# Nanobody variants against a UPF0042 nucleotide-binding protein

The target was a UPF0042 nucleotide-binding protein from Streptomycetaceae: MSQPERRLCVISFGFLHAEPPIEADMIIDLRPLRDPHIDPALREMTARDQAVVDTVLRTPGIPEHITGAAFHAHRELTEGFDVTTAVGCSGGRHRAPVVAEHVAAAVREYGWPVDVIHRDLDKPVVNR

The starting nanobody, numbered sequentially along its chain, was: AVQLQASGGGFVQPGGSLRLSCAASGFDHQPRYMNWFRQAPGKEREFVSEINRLGGTTYYADSVKGRFTISRDNSKNTVYLQMNSLRAEDTATYYCAKAVPIQGSPTPDLTWGQGTQVTVSS

Computed backbone of the complex, before any changes:
């Protein structure tokens, strides 16, 4: 009988909606990075729109966060632990879901199963 | 429900020892980092110690280094704080906490447990 395969769960969220997921082992805080919401053309879009995806991925610091989070998860999974990584931005609609999907893709390339949950992607915009 | 229950406090004379325990329940898997904090009356909570999931990496506040030892038993979901050479200034309520690192921040996200009172007095 084989051992259960370890897995990553990546949860995207917005700090303006609620506290980070309690189950997180690591929080990636994207709030210091450039917010695509500043661009009027992107305001009504979300991470489901390719224009948002492209803008987020071109943002300085984003590739480093993706690479770092993926490597962290890979190390923990190799040591025999399930991992939950929480990725947060202000509203949870632009940066966090894009990064979460790309962290998941990178960890899948390491050979691990990954679940992705977008906690706040479909919630209304929260005024600051 | 997530619960962190600290226990093992009490009265002890200076130079004495106590061992605190923190039982964790309600988590889907073992927390990666567990911390001890303490709060003396009229003061803010202060960091005491941290241990990683595997128990191989530990950190201590300078005020307790060499006297306190943090450890964990993942089979029991329990973290311990062995406190030796206790001093009057160690008198405080001791709390355990789940600490979740935040990439790019010096301050982790903390989930607090109930505290246990340690009183060091002659």
């Amino acid at each position: 009988m084989s051992q259960p395969e370890r897995r990553l769960c990546v949860i995207s969220f917005g700090f303006l909606h609620a506290e980070p997921p309690i189950e997180a082992d690591m929080i990636i805080d994207l709030r210091p990075l450039r917010d695509p919401h500043i661009d009027p053309a992107l305001r009504e879009m979300t991470a489901r729109d390719q224009a948002v995806v492209d803008t987020v991925l071109r943002t300085p610091g984003i590739p480093e966060h993706i690479t770092g989070a993926a490597f962290h998860a890979h190390r923990e999974l190799t040591e025999g632990f399930d991992v939950t990584t929480a990725v947060g931005c202000s509203g949870g609609r632009h940066r966090a879901p894009v990064v979460a999907e790309h962290v998941a893709a990178a960890v899948r390339e390491y050979g691990w199963p990954v679940d992705v949950i977008h906690r706040d992607l479909d919630k209304p915009v929260v005024n600051r | 429900a997530v619960q962190l229950q600290a226990s093992g406090g009490g009265f002890v004379q200076p130079g004495g020892s106590l061992r605190l325990s923190c039982a964790a329940s309600g988590f889907d898997h073992q927390p990666r980092y567990m911390n001890w904090f303490r709060q003396a009356p009229g003061k803010e909570r202060e960091f005491v110690s941290e241990i990683n999931r595997l128990g191989g990496t530990t950190y201590y506040a300078d005020s307790v280094k060499g006297r306190f030892t943090i450890s964990r038993d993942n089979s029991k979901n329990t973290v311990y704080l062995q406190m030796n050479s206790l001093r009057a200034e160690d008198t405080a309520t001791y709390y355990c906490a789940k600490a979740v690192p935040i990439q790019g921040s010096p301050t982790p996200d903390l989930t607090w447990g109930q505290g246990t009172q340690v009183t060091v007095s002659s």

Every structure and binding outcome described here was predicted by computation, and none was measured in an experiment.

1. The first variant combined Arg53→Gly and Leu54→Thr in the binder's CDR2 with Asp109→Arg in CDR3. Arg53 had formed salt bridges with target Asp25 and Glu76, both CDR2 residues had rested on target Phe81, and Asp109 had touched target Ile27. The variant was predicted to bind far more tightly and became the running best. Arg109 made a salt bridge with target Glu19 and hydrogen bonds to the backbone of Pro20 and Pro21, while binder Arg32 took over the bridge to Asp25. A positive charge plausibly suited that acidic target loop, though no single edit could be credited.

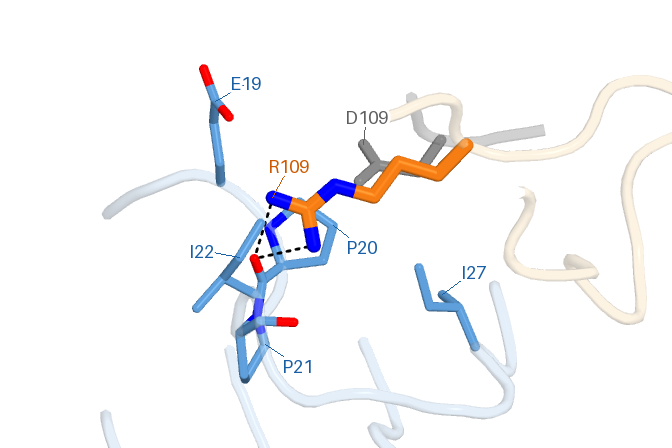
Asp109→Arg near target Glu19, Pro20, Pro21, Ile22 and Ile27, with the old side chain gray, the new one orange and target residues blue. Each close-up shows one of several predicted models, with close polar atoms joined by dashes; the discussion ignores those that don't recur across predictions.

2. Next came Gly53→Asp and Pro101→Tyr. Gly53 had only grazed target Phe81, whereas Pro101, in CDR3, had lain against target Met26 and shared a backbone hydrogen bond with Ile27. The calculation strongly disfavored the pair. It produced no reliable binding arrangement, so contacts could not explain the loss.

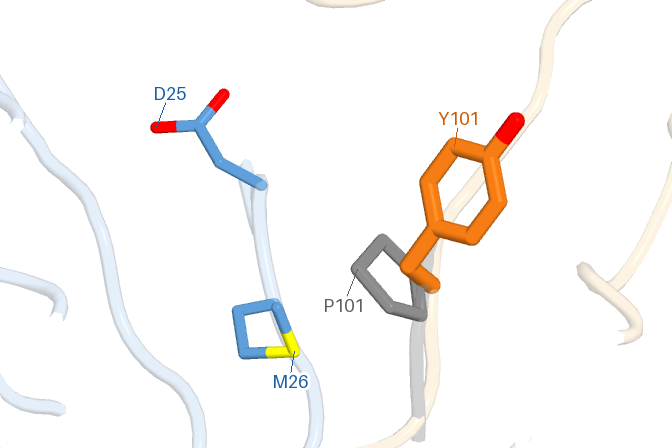
Pro101→Tyr beside target Asp25 and Met26.

3. Ile102→Phe changed a CDR3 residue that had leaned on target Ile27. This lone edit was predicted to be very harmful. The ring reached target Phe15 and Asp29 as well, but neighboring binder Gln103 lost its hydrogen bond to the backbone of target His65. The extra bulk may have nudged the loop out of its preferred fit.

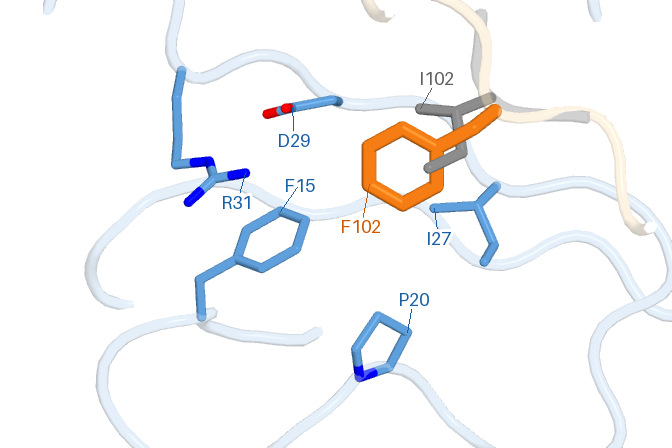
Ile102→Phe among target Phe15, Ile27 and Asp29.

4. Ile102→Trp was paired with Arg109→Trp. Both old residues had touched target Ile27, and Arg109 had also held the target loop from Glu19 to Ile22. This variant was predicted to bind more weakly than the running best. Trp102 gained a hydrogen bond to target Asp29, but Trp109 kept none of arginine's polar contacts, and binder Gln103 again lost its bond to the target His65 backbone. Either loss could have outweighed the added packing.

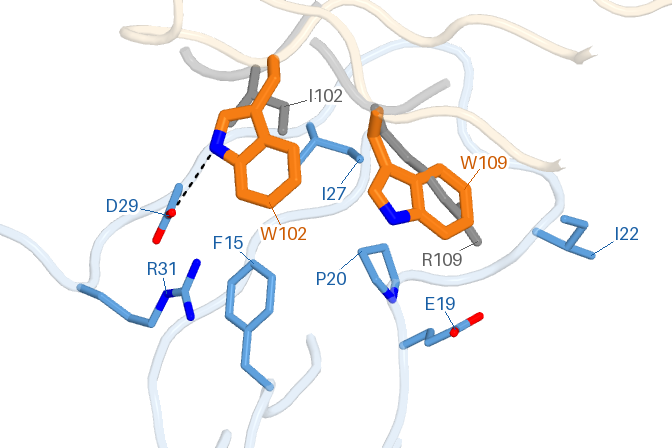
Arg109→Trp and Ile102→Trp with target Phe15, Glu19, Pro20, Ile27 and Asp29.

5. Arg32→His altered a CDR1 residue that had formed salt bridges with target Asp25 and Glu76, packed against Phe81 and hydrogen-bonded to the Asp82 backbone. Much weaker binding was predicted, and the nanobody could not be placed with confidence. Histidine, shorter and mostly uncharged, was probably a poor substitute between two acidic side chains.

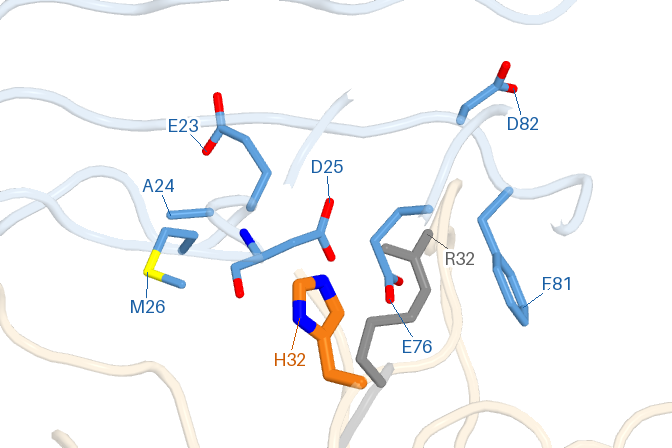
Arg32→His, laid onto the earlier design's pose, near target Asp25, Glu76, Phe81 and Asp82.

6. Tyr33→Phe, Gly53→Asn and Val100→Asn were made together. Tyr33 had lacked a steady target contact and Gly53 had skimmed target Phe81, while Val100, in CDR3, had nestled along target Ala24 through Ile27. The set was predicted to be very harmful and gave no trustworthy complex. A polar amide in valine's largely hydrophobic site was a plausible cause, but it was not tested alone.

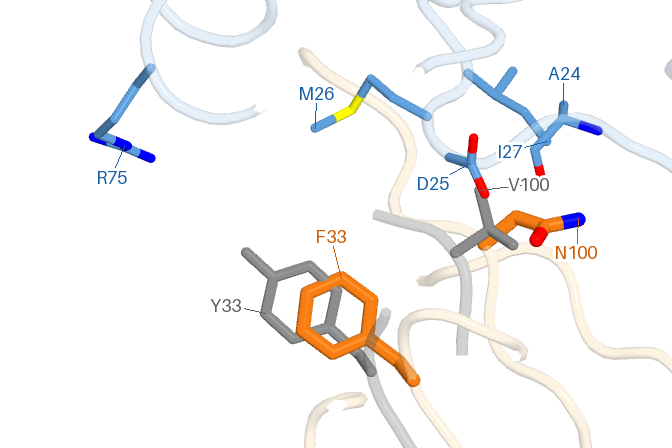
Val100→Asn and Tyr33→Phe with target Ala24 through Ile27 and Arg75.

7. This variant carried His29→Asn, Arg32→Asn and Thr54→Val. His29, in CDR1, had hydrogen-bonded to target Asp25, Arg32 had paired with target Asp25 and Glu76, and Thr54 had sat on target Phe81. The combination was heavily disfavored by the calculation. No dependable pose emerged, although losing arginine's charge offered a likely explanation.

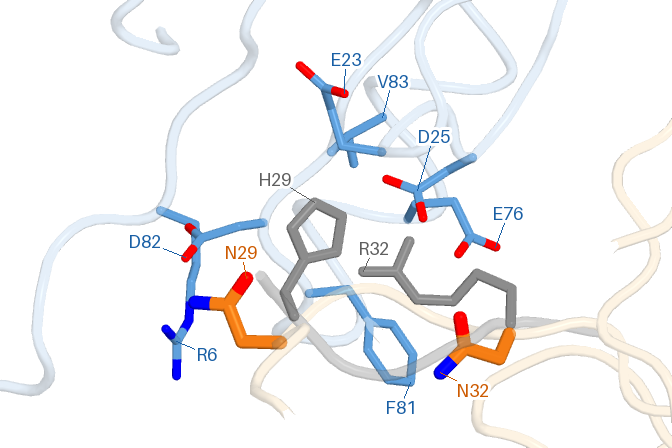
Arg32→Asn and His29→Asn, overlaid on the earlier design's pose, near target Asp25, Glu76 and Asp82.

8. Arg32→Glu came with Gly53→Phe and Gly104→Leu. Arg32 had spanned the same two target acids, Gly53 had brushed target Phe81, and Gly104 had lightly touched target Asp29, Pro32 and His65. The variant was predicted to bind far more weakly, and its placement was uncertain. Glutamate may have repelled the acidic patch, and replacing two glycines with bulky residues may have added strain.

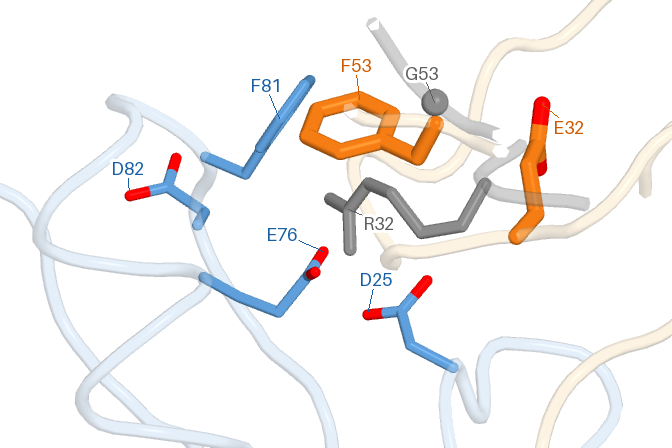
Arg32→Glu and Gly53→Phe, laid onto the earlier design's pose, with target Asp25, Glu76, Phe81 and Asp82.

9. Three CDR3 edits followed: Pro101→Ile, Arg109→Met and Thr111→Met. Pro101 had met target Met26 and Ile27, Arg109 had gripped the target's Glu19 loop, and Thr111 had just reached target Ile22. Together they were predicted to be harmful. Ile101 added a backbone hydrogen bond with target Asp25 and Met111 packed against target Ile22, but Met109 retained only the contact with target Ile27. Binder Arg32 also lost bonds to target Asp25 and Asp82, suggesting that the gains did not repay the polar losses.

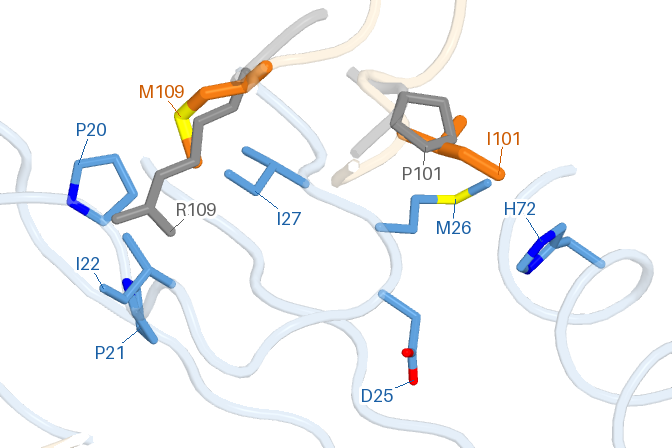
Arg109→Met and Pro101→Ile near target Pro20, Pro21, Ile22, Met26 and Ile27.

10. Asp28→His, Gly53→Asp and Gln103→Asn touched all three CDRs. Asp28 had sat near the like-charged target Glu23, and Gly53 at the edge of target Phe81. Gln103 had made backbone hydrogen bonds with target Ile27 and Asp29, packed against Ile28 and bonded to His65. The calculation strongly disfavored this variant. Asn103 kept the Ile27 and Ile28 contacts but lost Asp29 and His65. Being one carbon shorter probably mattered, though the other edits may have contributed.

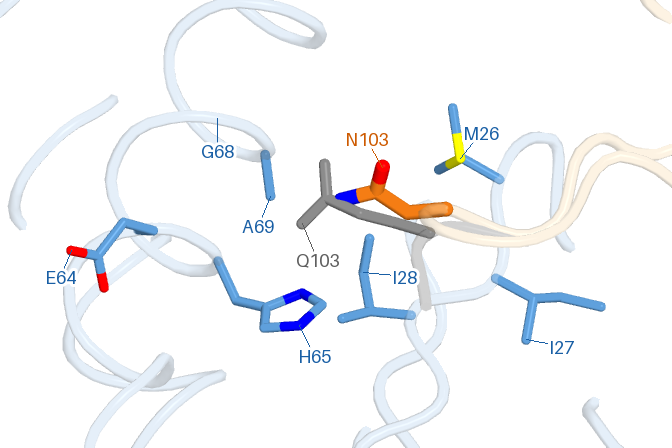
Gln103→Asn beside target Ile27, Ile28 and His65.

11. Asp28→Thr replaced the binder acid lying close to target Glu23. The edit was predicted to be helpful and was carried into the running best. Thr28 scarcely contacted Glu23, so the benefit likely came from relieving charge repulsion. Binder His29 also gained packing against target Asp82, Val83 and Thr84, while binder Lys98 lost a hydrogen bond to the target Ile22 backbone.

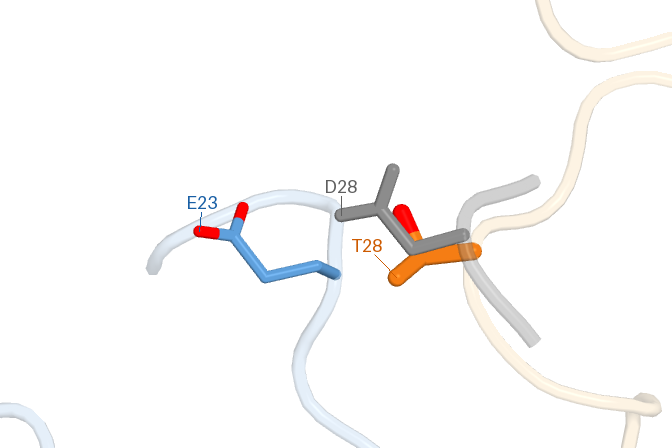
Asp28→Thr next to target Glu23.

12. Arg109→Pro was tried on this new background, where Arg109 had hydrogen-bonded to the backbone of target Pro20, Pro21 and Ile22 and lain against Ile22 and Ile27. Weaker binding was predicted. Pro109 touched only target Ile27. Like tryptophan and methionine before it, proline failed to reproduce those hydrogen bonds, suggesting that arginine's reach and donor groups mattered.

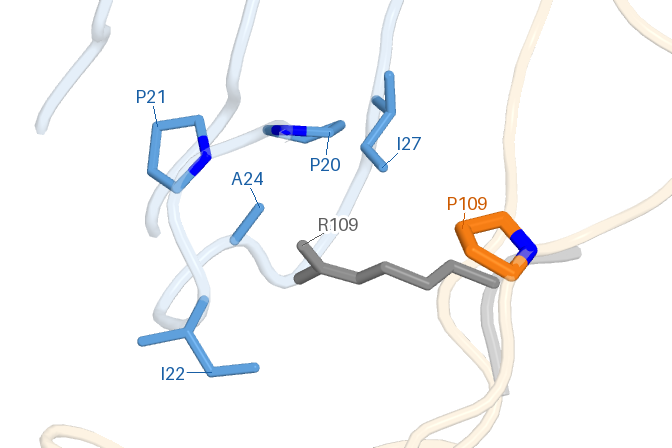
Arg109→Pro with target Pro20, Pro21, Ile22 and Ile27.

13. Arg32→His was made again, now with Thr28 in place and Arg32 still bridging target Asp25 and Glu76. It was disfavored by the calculation. This time a pose was available: His32 hydrogen-bonded to target Glu76 and the Asp82 backbone but formed neither salt bridge. Neutral hydrogen bonds apparently could not replace charge pairing.

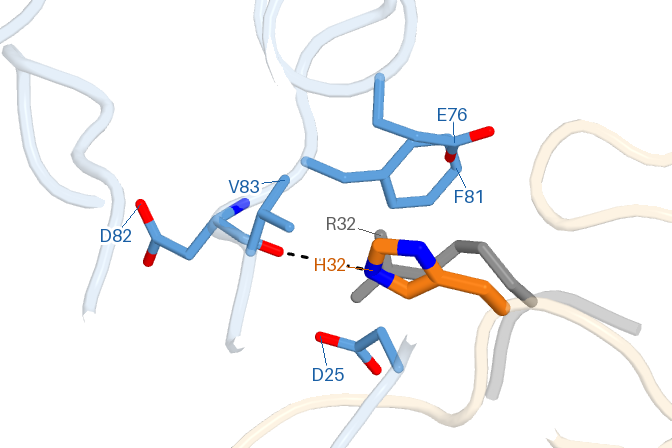
Arg32→His among target Asp25, Glu76, Phe81, Asp82 and Val83.

14. Ile102→Pro and Gln103→Gly changed adjacent CDR3 residues. Ile102 had rested on target Ile27, and Gln103 had bonded to target Ile27, Asp29 and His65. The pair was predicted to be very harmful, with no convincing pose. Proline cannot donate a backbone hydrogen bond and glycine has no side chain, so the loop may have lost its hold on the target strand.

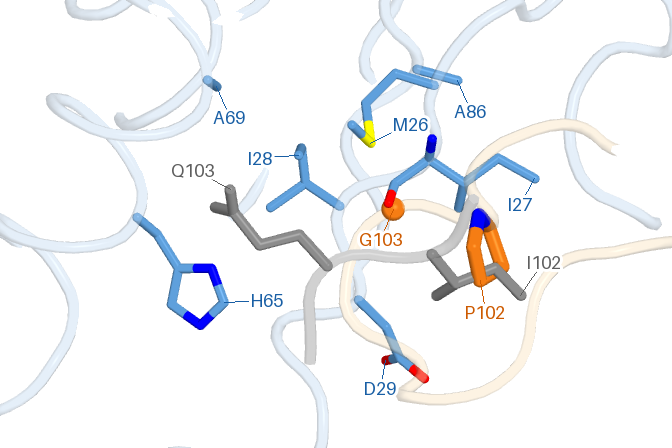
Gln103→Gly and Ile102→Pro, overlaid on the earlier design's pose, near target Ile27, Ile28, Asp29 and His65.

15. His29→Asn was combined with Tyr33→His in CDR1. His29 had hydrogen-bonded to target Asp25 and packed along Asp82 to Thr84, while Tyr33 had only brushed target His72 and Glu76. The variant was predicted to bind more tightly and became the running best. Asn29 kept the Asp25 bond and added one to target Thr84, whereas His33 made no lasting target contact. The new bond was a plausible reason, although the edits were not separated.

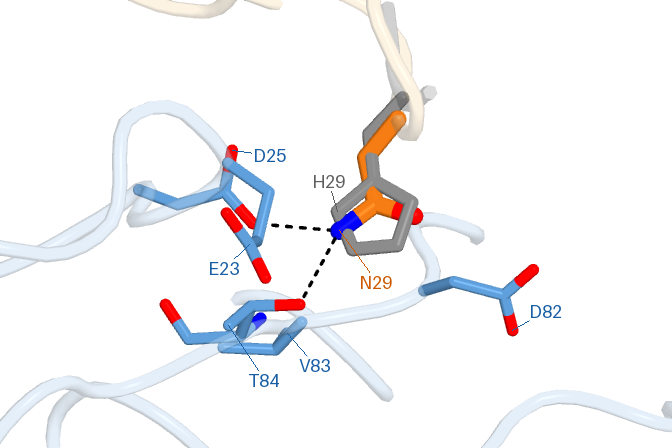
His29→Asn beside target Asp25, Asp82 and Thr84.

The best design overall carried Asp28→Thr, His29→Asn, Tyr33→His, Arg53→Gly, Leu54→Thr and Asp109→Arg, and was predicted to bind far more tightly than the start. Its sequence was: AVQLQASGGGFVQPGGSLRLSCAASGFTNQPRHMNWFRQAPGKEREFVSEINGTGGTTYYADSVKGRFTISRDNSKNTVYLQMNSLRAEDTATYYCAKAVPIQGSPTPRLTWGQGTQVTVSS

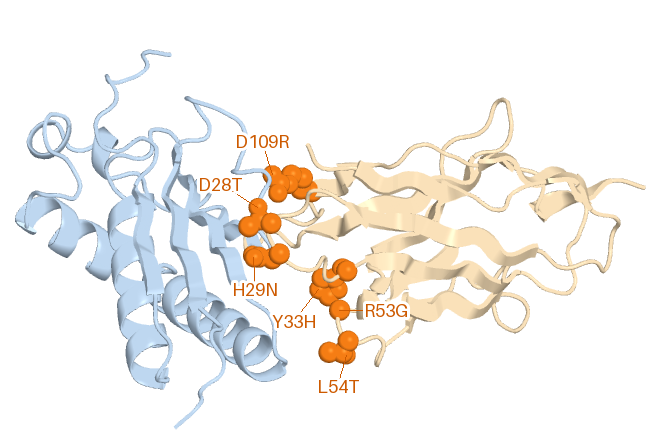
The whole final complex, with the target pale blue, the binder pale orange and side chains that differ from the start as orange spheres.

Against this target, the predictions favored a CDR3 that paired its backbone with the target's Met26 to Asp29 strand. Binder Val100, Pro101 and Ile102 supplied compact hydrophobic side chains, and Gln103 supplied an amide long enough to reach target His65. Two binder arginines were preferred as well: Arg32 between target Asp25 and Glu76, and Arg109 donating hydrogen bonds to the target backbone from Pro20 to Ile22. A neutral residue was favored at binder position 28, and the best combination had a hydrogen-bonding asparagine at 29, glycine at 53 and threonine at 54, against target Phe81.

The calculations argued against placing an acid near target Glu23, replacing either arginine, or putting an aromatic ring at binder position 102. Variants that made position 100 polar or shortened position 103 were also strongly disfavored, though those edits always came with others.